Side-chain swaps in a minibinder against a Brevundimonas DUF2190 family protein

The target was a DUF2190 family protein from Brevundimonas, with the sequence MSKNYEQHGDTLDCIAPAGGVVSGKPVKIGTQVVVPQVSAPEGAVFAAKTTGVWNVAAATGQAWGALVTVYWDDTAKVFTTTATSNTKCGHSGPLGKASGDAVSLVKLIPTVQ

The starting design was a 78-residue minibinder, with the sequence SSERDIYKLMAEQMLKKIDKLIKEAGKKSPELAKKLKKAKEEVEDLYEETDDVETEEEYDELWEKMVKVAKKVMKLVS

Computed backbone of the complex, before any changes:
Amino acid sequence: MSKNYEQHGDTLDCIAPAGGVVSGKPVKIGTQVVVPQVSAPEGAVFAAKTTGVWNVAAATGQAWGALVTVYWDDTAKVFTTTATSNTKCGHSGPLGKASGDAVSLVKLIPTVQ
Amino acid sequence: SSERDIYKLMAEQMLKKIDKLIKEAGKKSPELAKKLKKAKEEVEDLYEETDDVETEEEYDELWEKMVKVAKKVMKLVS
Repeated sequence: MSKNYEQHGDTLDCIAPAGGVVSGKPVKIGTQVVVPQVSAPEGAVFAAKTTGVWNVAAATGQAWGALVTVYWDDTAKVFTTTATSNTKCGHSGPLGKASGDAVSLVKLIPTVQ
Repeated sequence: SSERDIYKLMAEQMLKKIDKLIKEAGKKSPELAKKLKKAKEEVEDLYEETDDVETEEEYDELWEKMVKVAKKVMKLVS
């Protein structure tokens, strides 16, 4: 390659899993939760962000404090503060989330599970 | 949407919340309202700063600045 991963780890080239990916909708690839920058069908290469702040689907019925650890629930396809069986992936935003909100800000932080 | 757009959204959400808090403080607590207006100005400055941010390191610094203002606001109203 003429360029050897000079983008500080914030962008990752991924292979779309079964069902494909949709731009802006987080997806779990291996052990990481990423945000696709384009939509792609199964098997296609797509660029995804591994860091940054995103306004994304969040579990209703739970309020979040500011700056708490959040996890990805790959069954419900939402972020949640419930750790059990979910993927640690970042922090809630600086104002947290009200219980009834279905979207919230999440800062993604690359993690190794 | 771009990372810049998300930080603008974050700032807009903070401004709306601070405006509600200023309204709730009203004339009953002029000193609280004054401190909240200063916090509002800080967020407005951060909103403008987003136009000049380009690198991931600069975005991380902007994140920390947003967090500091949010903590200040929460302490004021706790």

Every structure and outcome described here reflects a computed view of the interface rather than a laboratory measurement.

The first variant, with W63F and V67E in the binder's third helix, was a weaker predicted hit than the starting design, which remained the incumbent. W63 had rested against target V53, L67, P94 and K107, and V67 against target L67. The variant could not be placed reliably. A smaller ring and a charge beside leucine may both have suited this largely nonpolar patch poorly.

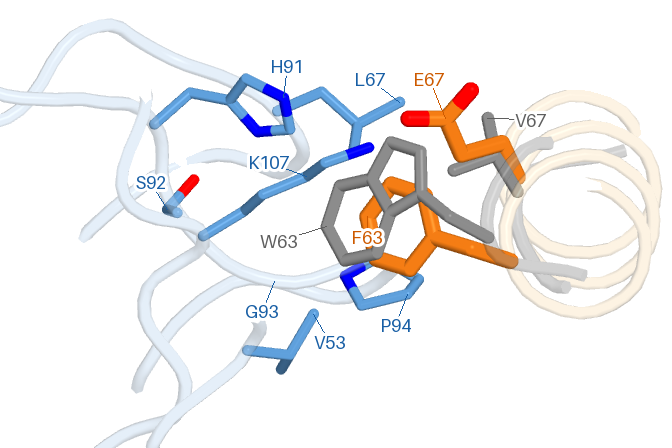
W63F and V67E near target V53, L67, P94 and K107, with old side chains gray, new ones orange and target residues blue. These views use one predicted model apiece and draw its polar contacts as dashes; the text counts only contacts that most of the models share.

With E3R and K17Y in the first helix, the prediction left the incumbent the better binder. E3 had only grazed target G52, while K17 had lain against target L95. No dependable binding mode emerged, so the charge reversal could not be separated from the replacement of a flexible chain by a ring.

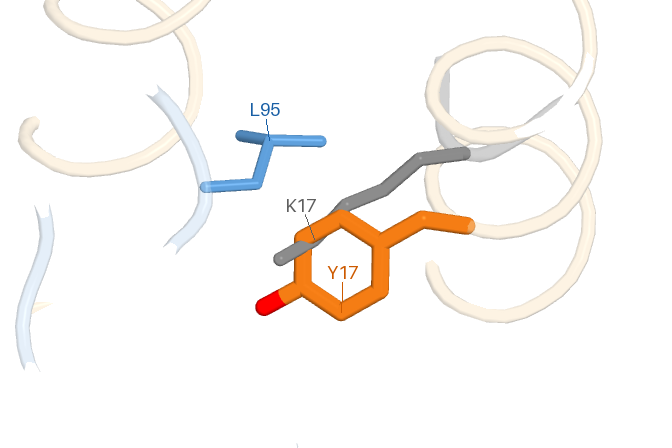
K17Y beside target L95.

M10Q, alone in the first helix, was a heavy loser for predicted binding. The methionine had nestled among target V53, P94 and L105, and without it the binder's position became uncertain. Glutamine is similar in length but ends in a polar amide, which suggested that this site needed nonpolar character as well as reach.

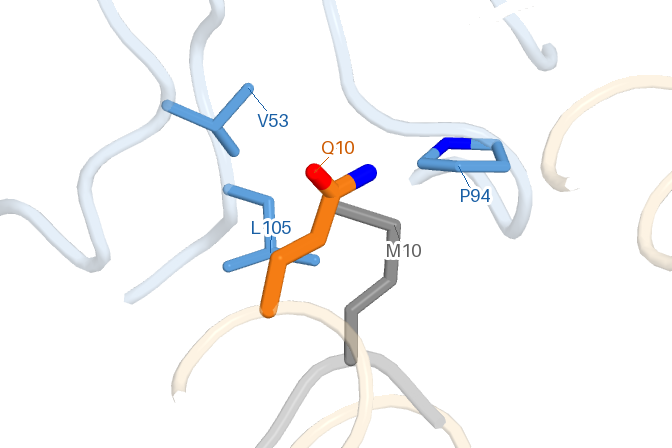
M10Q among target V53, P94 and L105.

T55S in a binder loop and A70I in the third helix made predicted binding stronger, and both were carried forward. Neither residue at position 55 engaged the target steadily. A70 had met target P94, whereas isoleucine also reached L95. Binder K71 gained target L67, and M10 lost target V53. Fuller nonpolar coverage of the target loop was the likelier cause, although neither swap was tested alone.

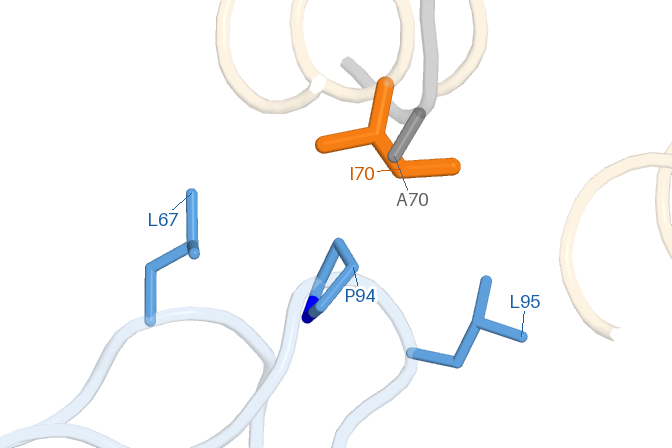
A70I beside target L67, P94 and L95.

M10I with W63D left the modelled hold on the target far looser, with no trustworthy placement. M10 had touched target P94 and L105, and W63 had spanned the patch from target V53 to K107. Aspartate could in principle pair with that lysine but offers little of tryptophan's surface, and branched isoleucine may have fitted less well than methionine.

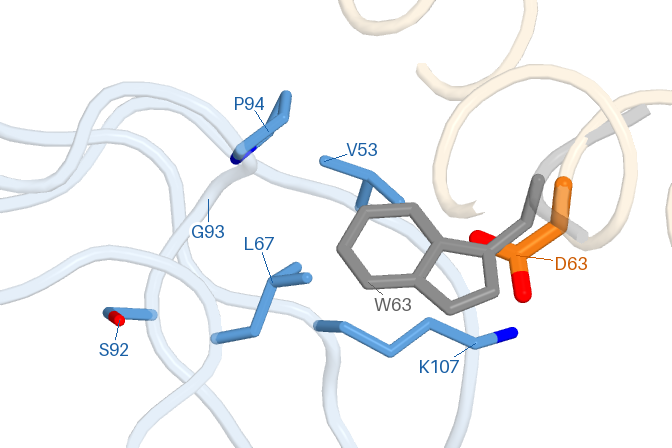
W63D near target V53, L67, P94 and K107, with the variant laid onto the earlier design's pose.

The first-helix pair Y7E and L9V registered as a large regression in predicted binding. Y7 had leaned on target V53, while L9 only brushed target N55 and L105. The new complex was too uncertain to interpret, but trading an aromatic ring for a carboxylate beside valine was a plausible cost.

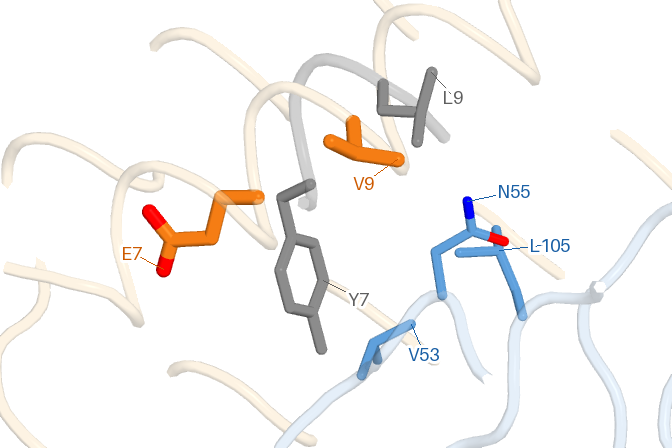
Y7E and L9V near target V53, N55 and L105.

The binder with L9E and D60T was a far weaker predicted hit than the incumbent and found no convincing position. L9 had been peripheral, but D60, in the third helix, had formed a salt bridge with target K107. Threonine cannot preserve that charge pair, though the new acid at position 9 may also have contributed.

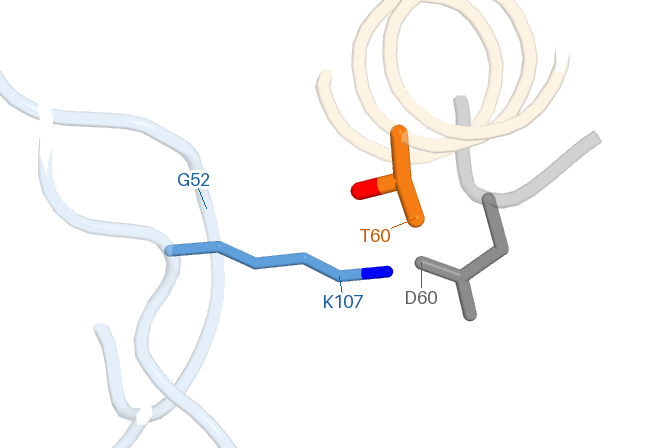
D60T near target G52 and K107.

When I6H and L9V were introduced, the incumbent was predicted to be much the better binder. I6, in the first helix, had sat against target strand residues V53 and W54. The variant had no reliable placement. A rigid, polar ring may have fitted badly there, although the effect of L9V was unresolved.

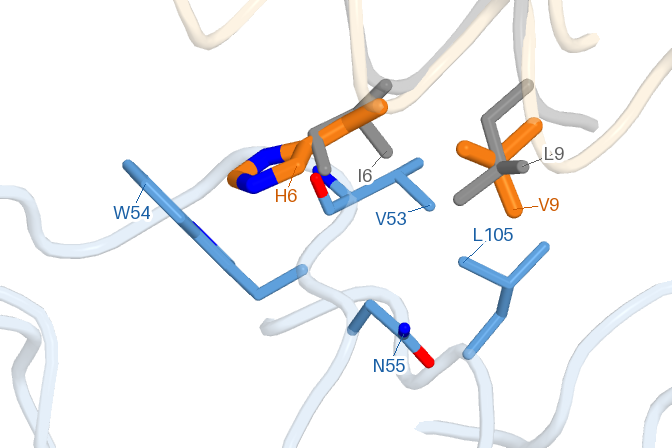
I6H and L9V near target V53, W54, N55 and L105.

E3T with W63V counted as a loser for predicted binding by a wide margin, and the binding mode was unclear. E3 had merely skimmed target G52 and V53, so suspicion fell mainly on position 63, where valine is nonpolar but probably too small to cover the patch beneath tryptophan.

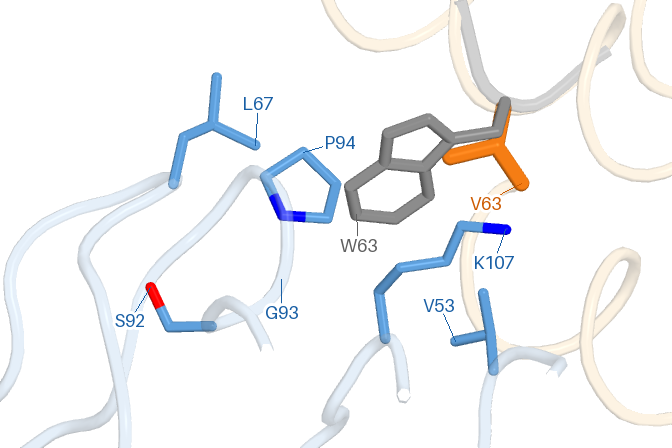
W63V near target V53, L67, P94 and K107, with the variant superimposed on the earlier design's pose.

I6A made predicted binding far stronger and joined the incumbent. Alanine kept the contacts with target V53 and W54, while binder E3 now met target G52 and W54 and hydrogen-bonded to the V53 backbone. Binder M14 and I70 lost target P94, and K71 lost target L67. The smaller side chain probably let the first helix settle closer to the target strand, outweighing those losses.

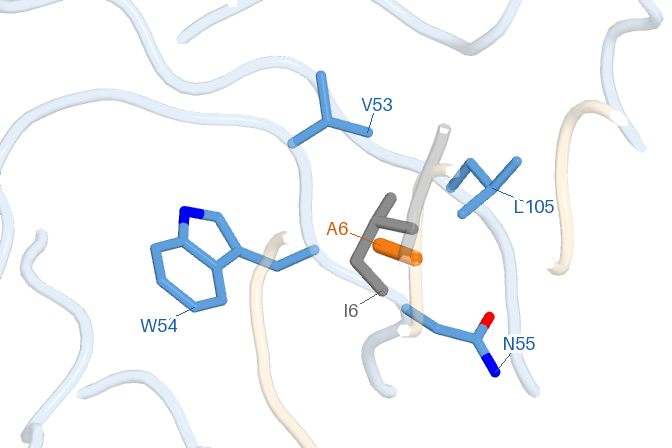
I6A beside target V53, W54, N55 and L105.

S2M, near the start of the first helix, left the modelled hold about as it was and was not retained. Serine had scarcely reached target W54, whereas methionine lay against G24, Q37 and W54. Binder I70 regained target P94, and E3 exchanged its contact with target G52 and its bond to the V53 backbone for a salt bridge with target K49. The gains and losses may have cancelled.

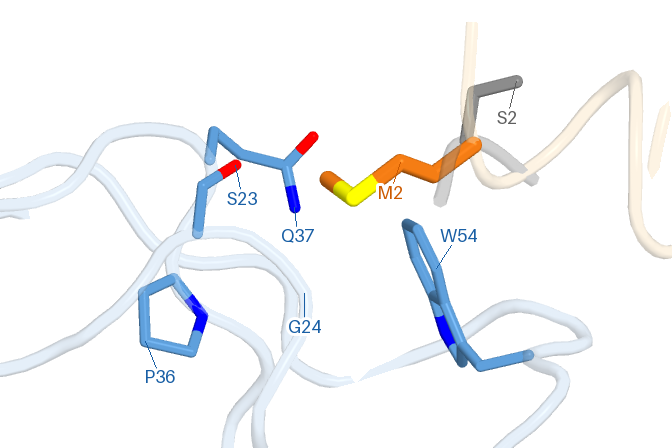
S2M near target G24, Q37 and W54.

S2M combined with A11G, also in the first helix, registered as an improvement in predicted binding, and both swaps were kept. M2 met target G24 and W54, and E3 made the same exchange as before. This time binder Y7 picked up target G52 and a hydrogen bond to the V53 backbone. Since S2M alone had been neutral, A11G appeared to make the difference in this setting. Position 11 had no steady target contact before or after, so glycine may have acted indirectly by letting the helix adjust.

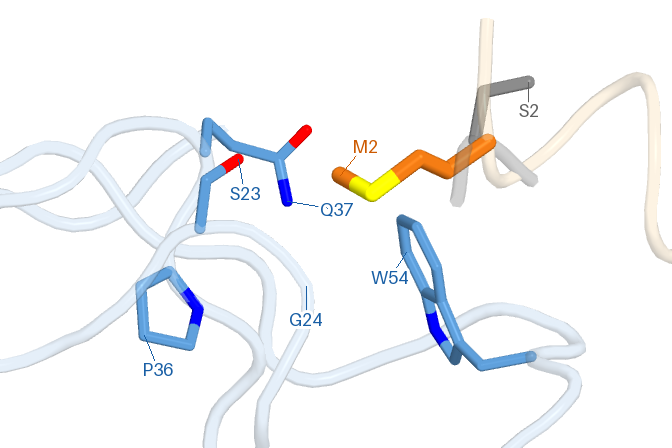
S2M beside target S23, G24, P36, Q37 and W54.

The binder with A6R and L9F was a far weaker predicted hit than the new incumbent and could not be located with confidence. A6 had fitted against target V53 and W54, and L9 against target N55. Both swaps added bulk, and crowding by arginine would agree with the earlier preference for alanine at position 6.

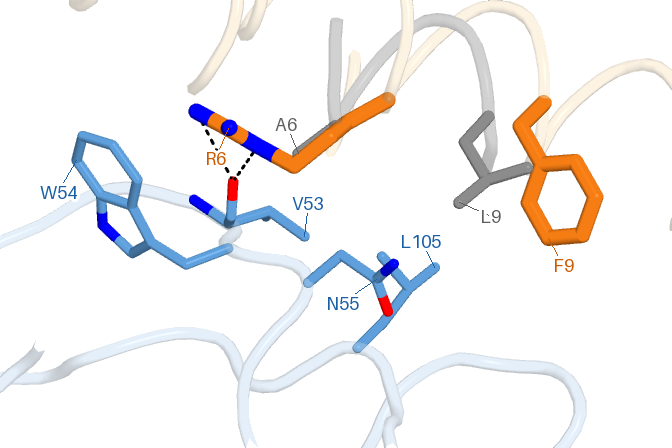
A6R and L9F near target V53, W54, N55 and L105.

With M2F and Y7H in place, the incumbent was roughly matched in predicted binding and was retained. Phenylalanine kept target G24 and W54 and added S23. Histidine stayed on target V53 but lost G52 and the backbone hydrogen bond. Binder L9 gained target L105, while E3 lost its bridge to target K49. Extra packing may have offset the missing polar interactions.

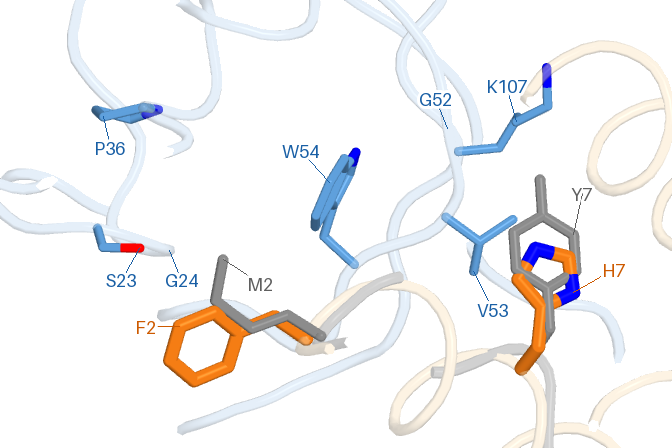
M2F and Y7H near target S23, G24, G52, V53 and W54.

W63Q was a severe loser for predicted binding and yielded no credible complex. In the incumbent, W63 covered target V53, L67 and K107. This swap isolated the position and supported the inference that a broad aromatic face was needed against those aliphatic side chains, including the stem of the lysine.

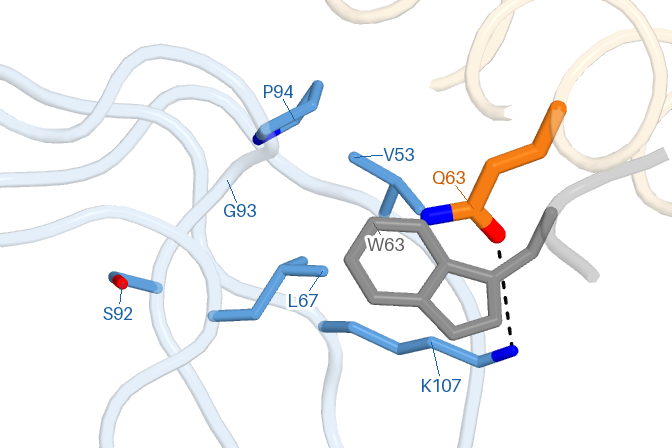
W63Q among target V53, L67, P94 and K107.

E54F in a binder loop and E56K in the third helix made predicted binding far weaker, leaving the placement in doubt. E54 had no steady target partner. E56, however, had formed a salt bridge with target K49, a hydrogen bond with T51, and both packing and a backbone hydrogen bond with D10. Lysine would probably be repelled by target K49, though an effect of E54F could not be excluded.

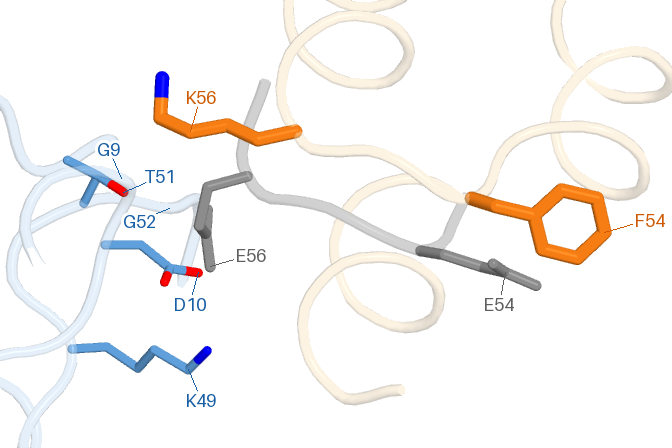
E56K and E54F with target D10, K49 and T51.

M10Y with E56T left the computed hold far looser. Tyrosine still met target P94 and L105. Threonine touched target D10 and hydrogen-bonded to D10 and K49, but lacked the salt bridge and the bond to T51. Binder M14 gained target L95 and W63 gained target G93, while Y7 lost target G52 and its bond to the V53 backbone. The missing charge, or displacement of the first helix by the larger ring, could have been responsible.

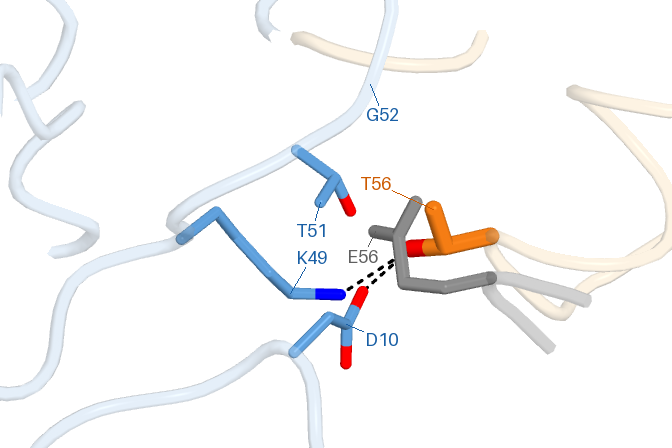
E56T near target D10, K49, T51 and G52.

The third-helix pair E64D and I70H registered as essentially no change in predicted binding and was not adopted. Position 64 made no steady target contact in either form. Histidine kept target P94, hydrogen-bonded to its backbone and also reached L67, perhaps compensating for its greater polarity. Binder L9 moved from target N55 to L105, Q13 gained target L95, and K71 lost target L67.

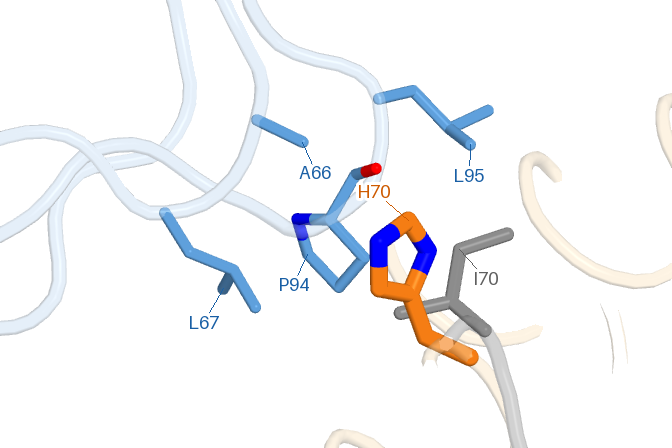
I70H beside target A66, L67, P94 and L95.

The binder with E3D and I70M was a far weaker predicted hit, and it shifted on the target. E3 had paired with target K49 and rested on W54, but aspartate held no steady contact. Position 70 moved from target P94 to L67. Binder M2 left target G24 and W54 for K107, A6 lost target W54, and S1 hydrogen-bonded to target D10 and T51. The shorter acid may have failed to anchor the first helix, although methionine could also have driven the shift.

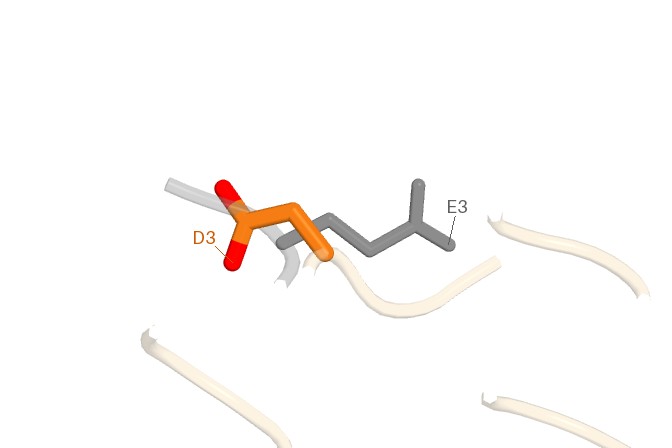
E3D with the old binder laid onto the new pose and no target residue close enough to be drawn.

The best design overall therefore carried S2M, I6A, A11G, T55S and A70I. It was predicted to bind far better than the starting design, with a confidently modelled interface, and its sequence was SMERDAYKLMGEQMLKKIDKLIKEAGKKSPELAKKLKKAKEEVEDLYEETDDVESEEEYDELWEKMVKVIKKVMKLVS

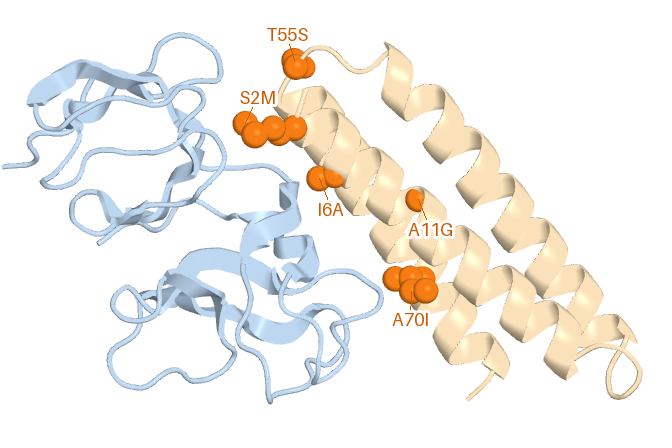
The final complex, with the target pale blue, the binder pale orange and the side chains that differ from the start as orange spheres.

The predictions favored a binder whose first and third helices covered the nonpolar surface around target V53, W54, L67, P94 and L105. The clearest preferences, each supported by a lone swap, were tryptophan at binder position 63, methionine at 10 and a small alanine at 6. Paired swaps gave more tentative support to an aromatic residue at 7, isoleucine at 70 and glycine at 11 alongside methionine at 2. Phenylalanine at 2 and histidine at 7 or 70 were tolerated in the combinations tried.

Around that core, the predictions favored glutamates at binder positions 3 and 56 facing target K49, and aspartate at 60 facing target K107, although none was changed alone. They argued against shortening, neutralizing or reversing those acids, adding bulk at 6, making 10 polar, shrinking 63, or placing new acids at 7, 9 or 67, where the binder met the target through uncharged packing.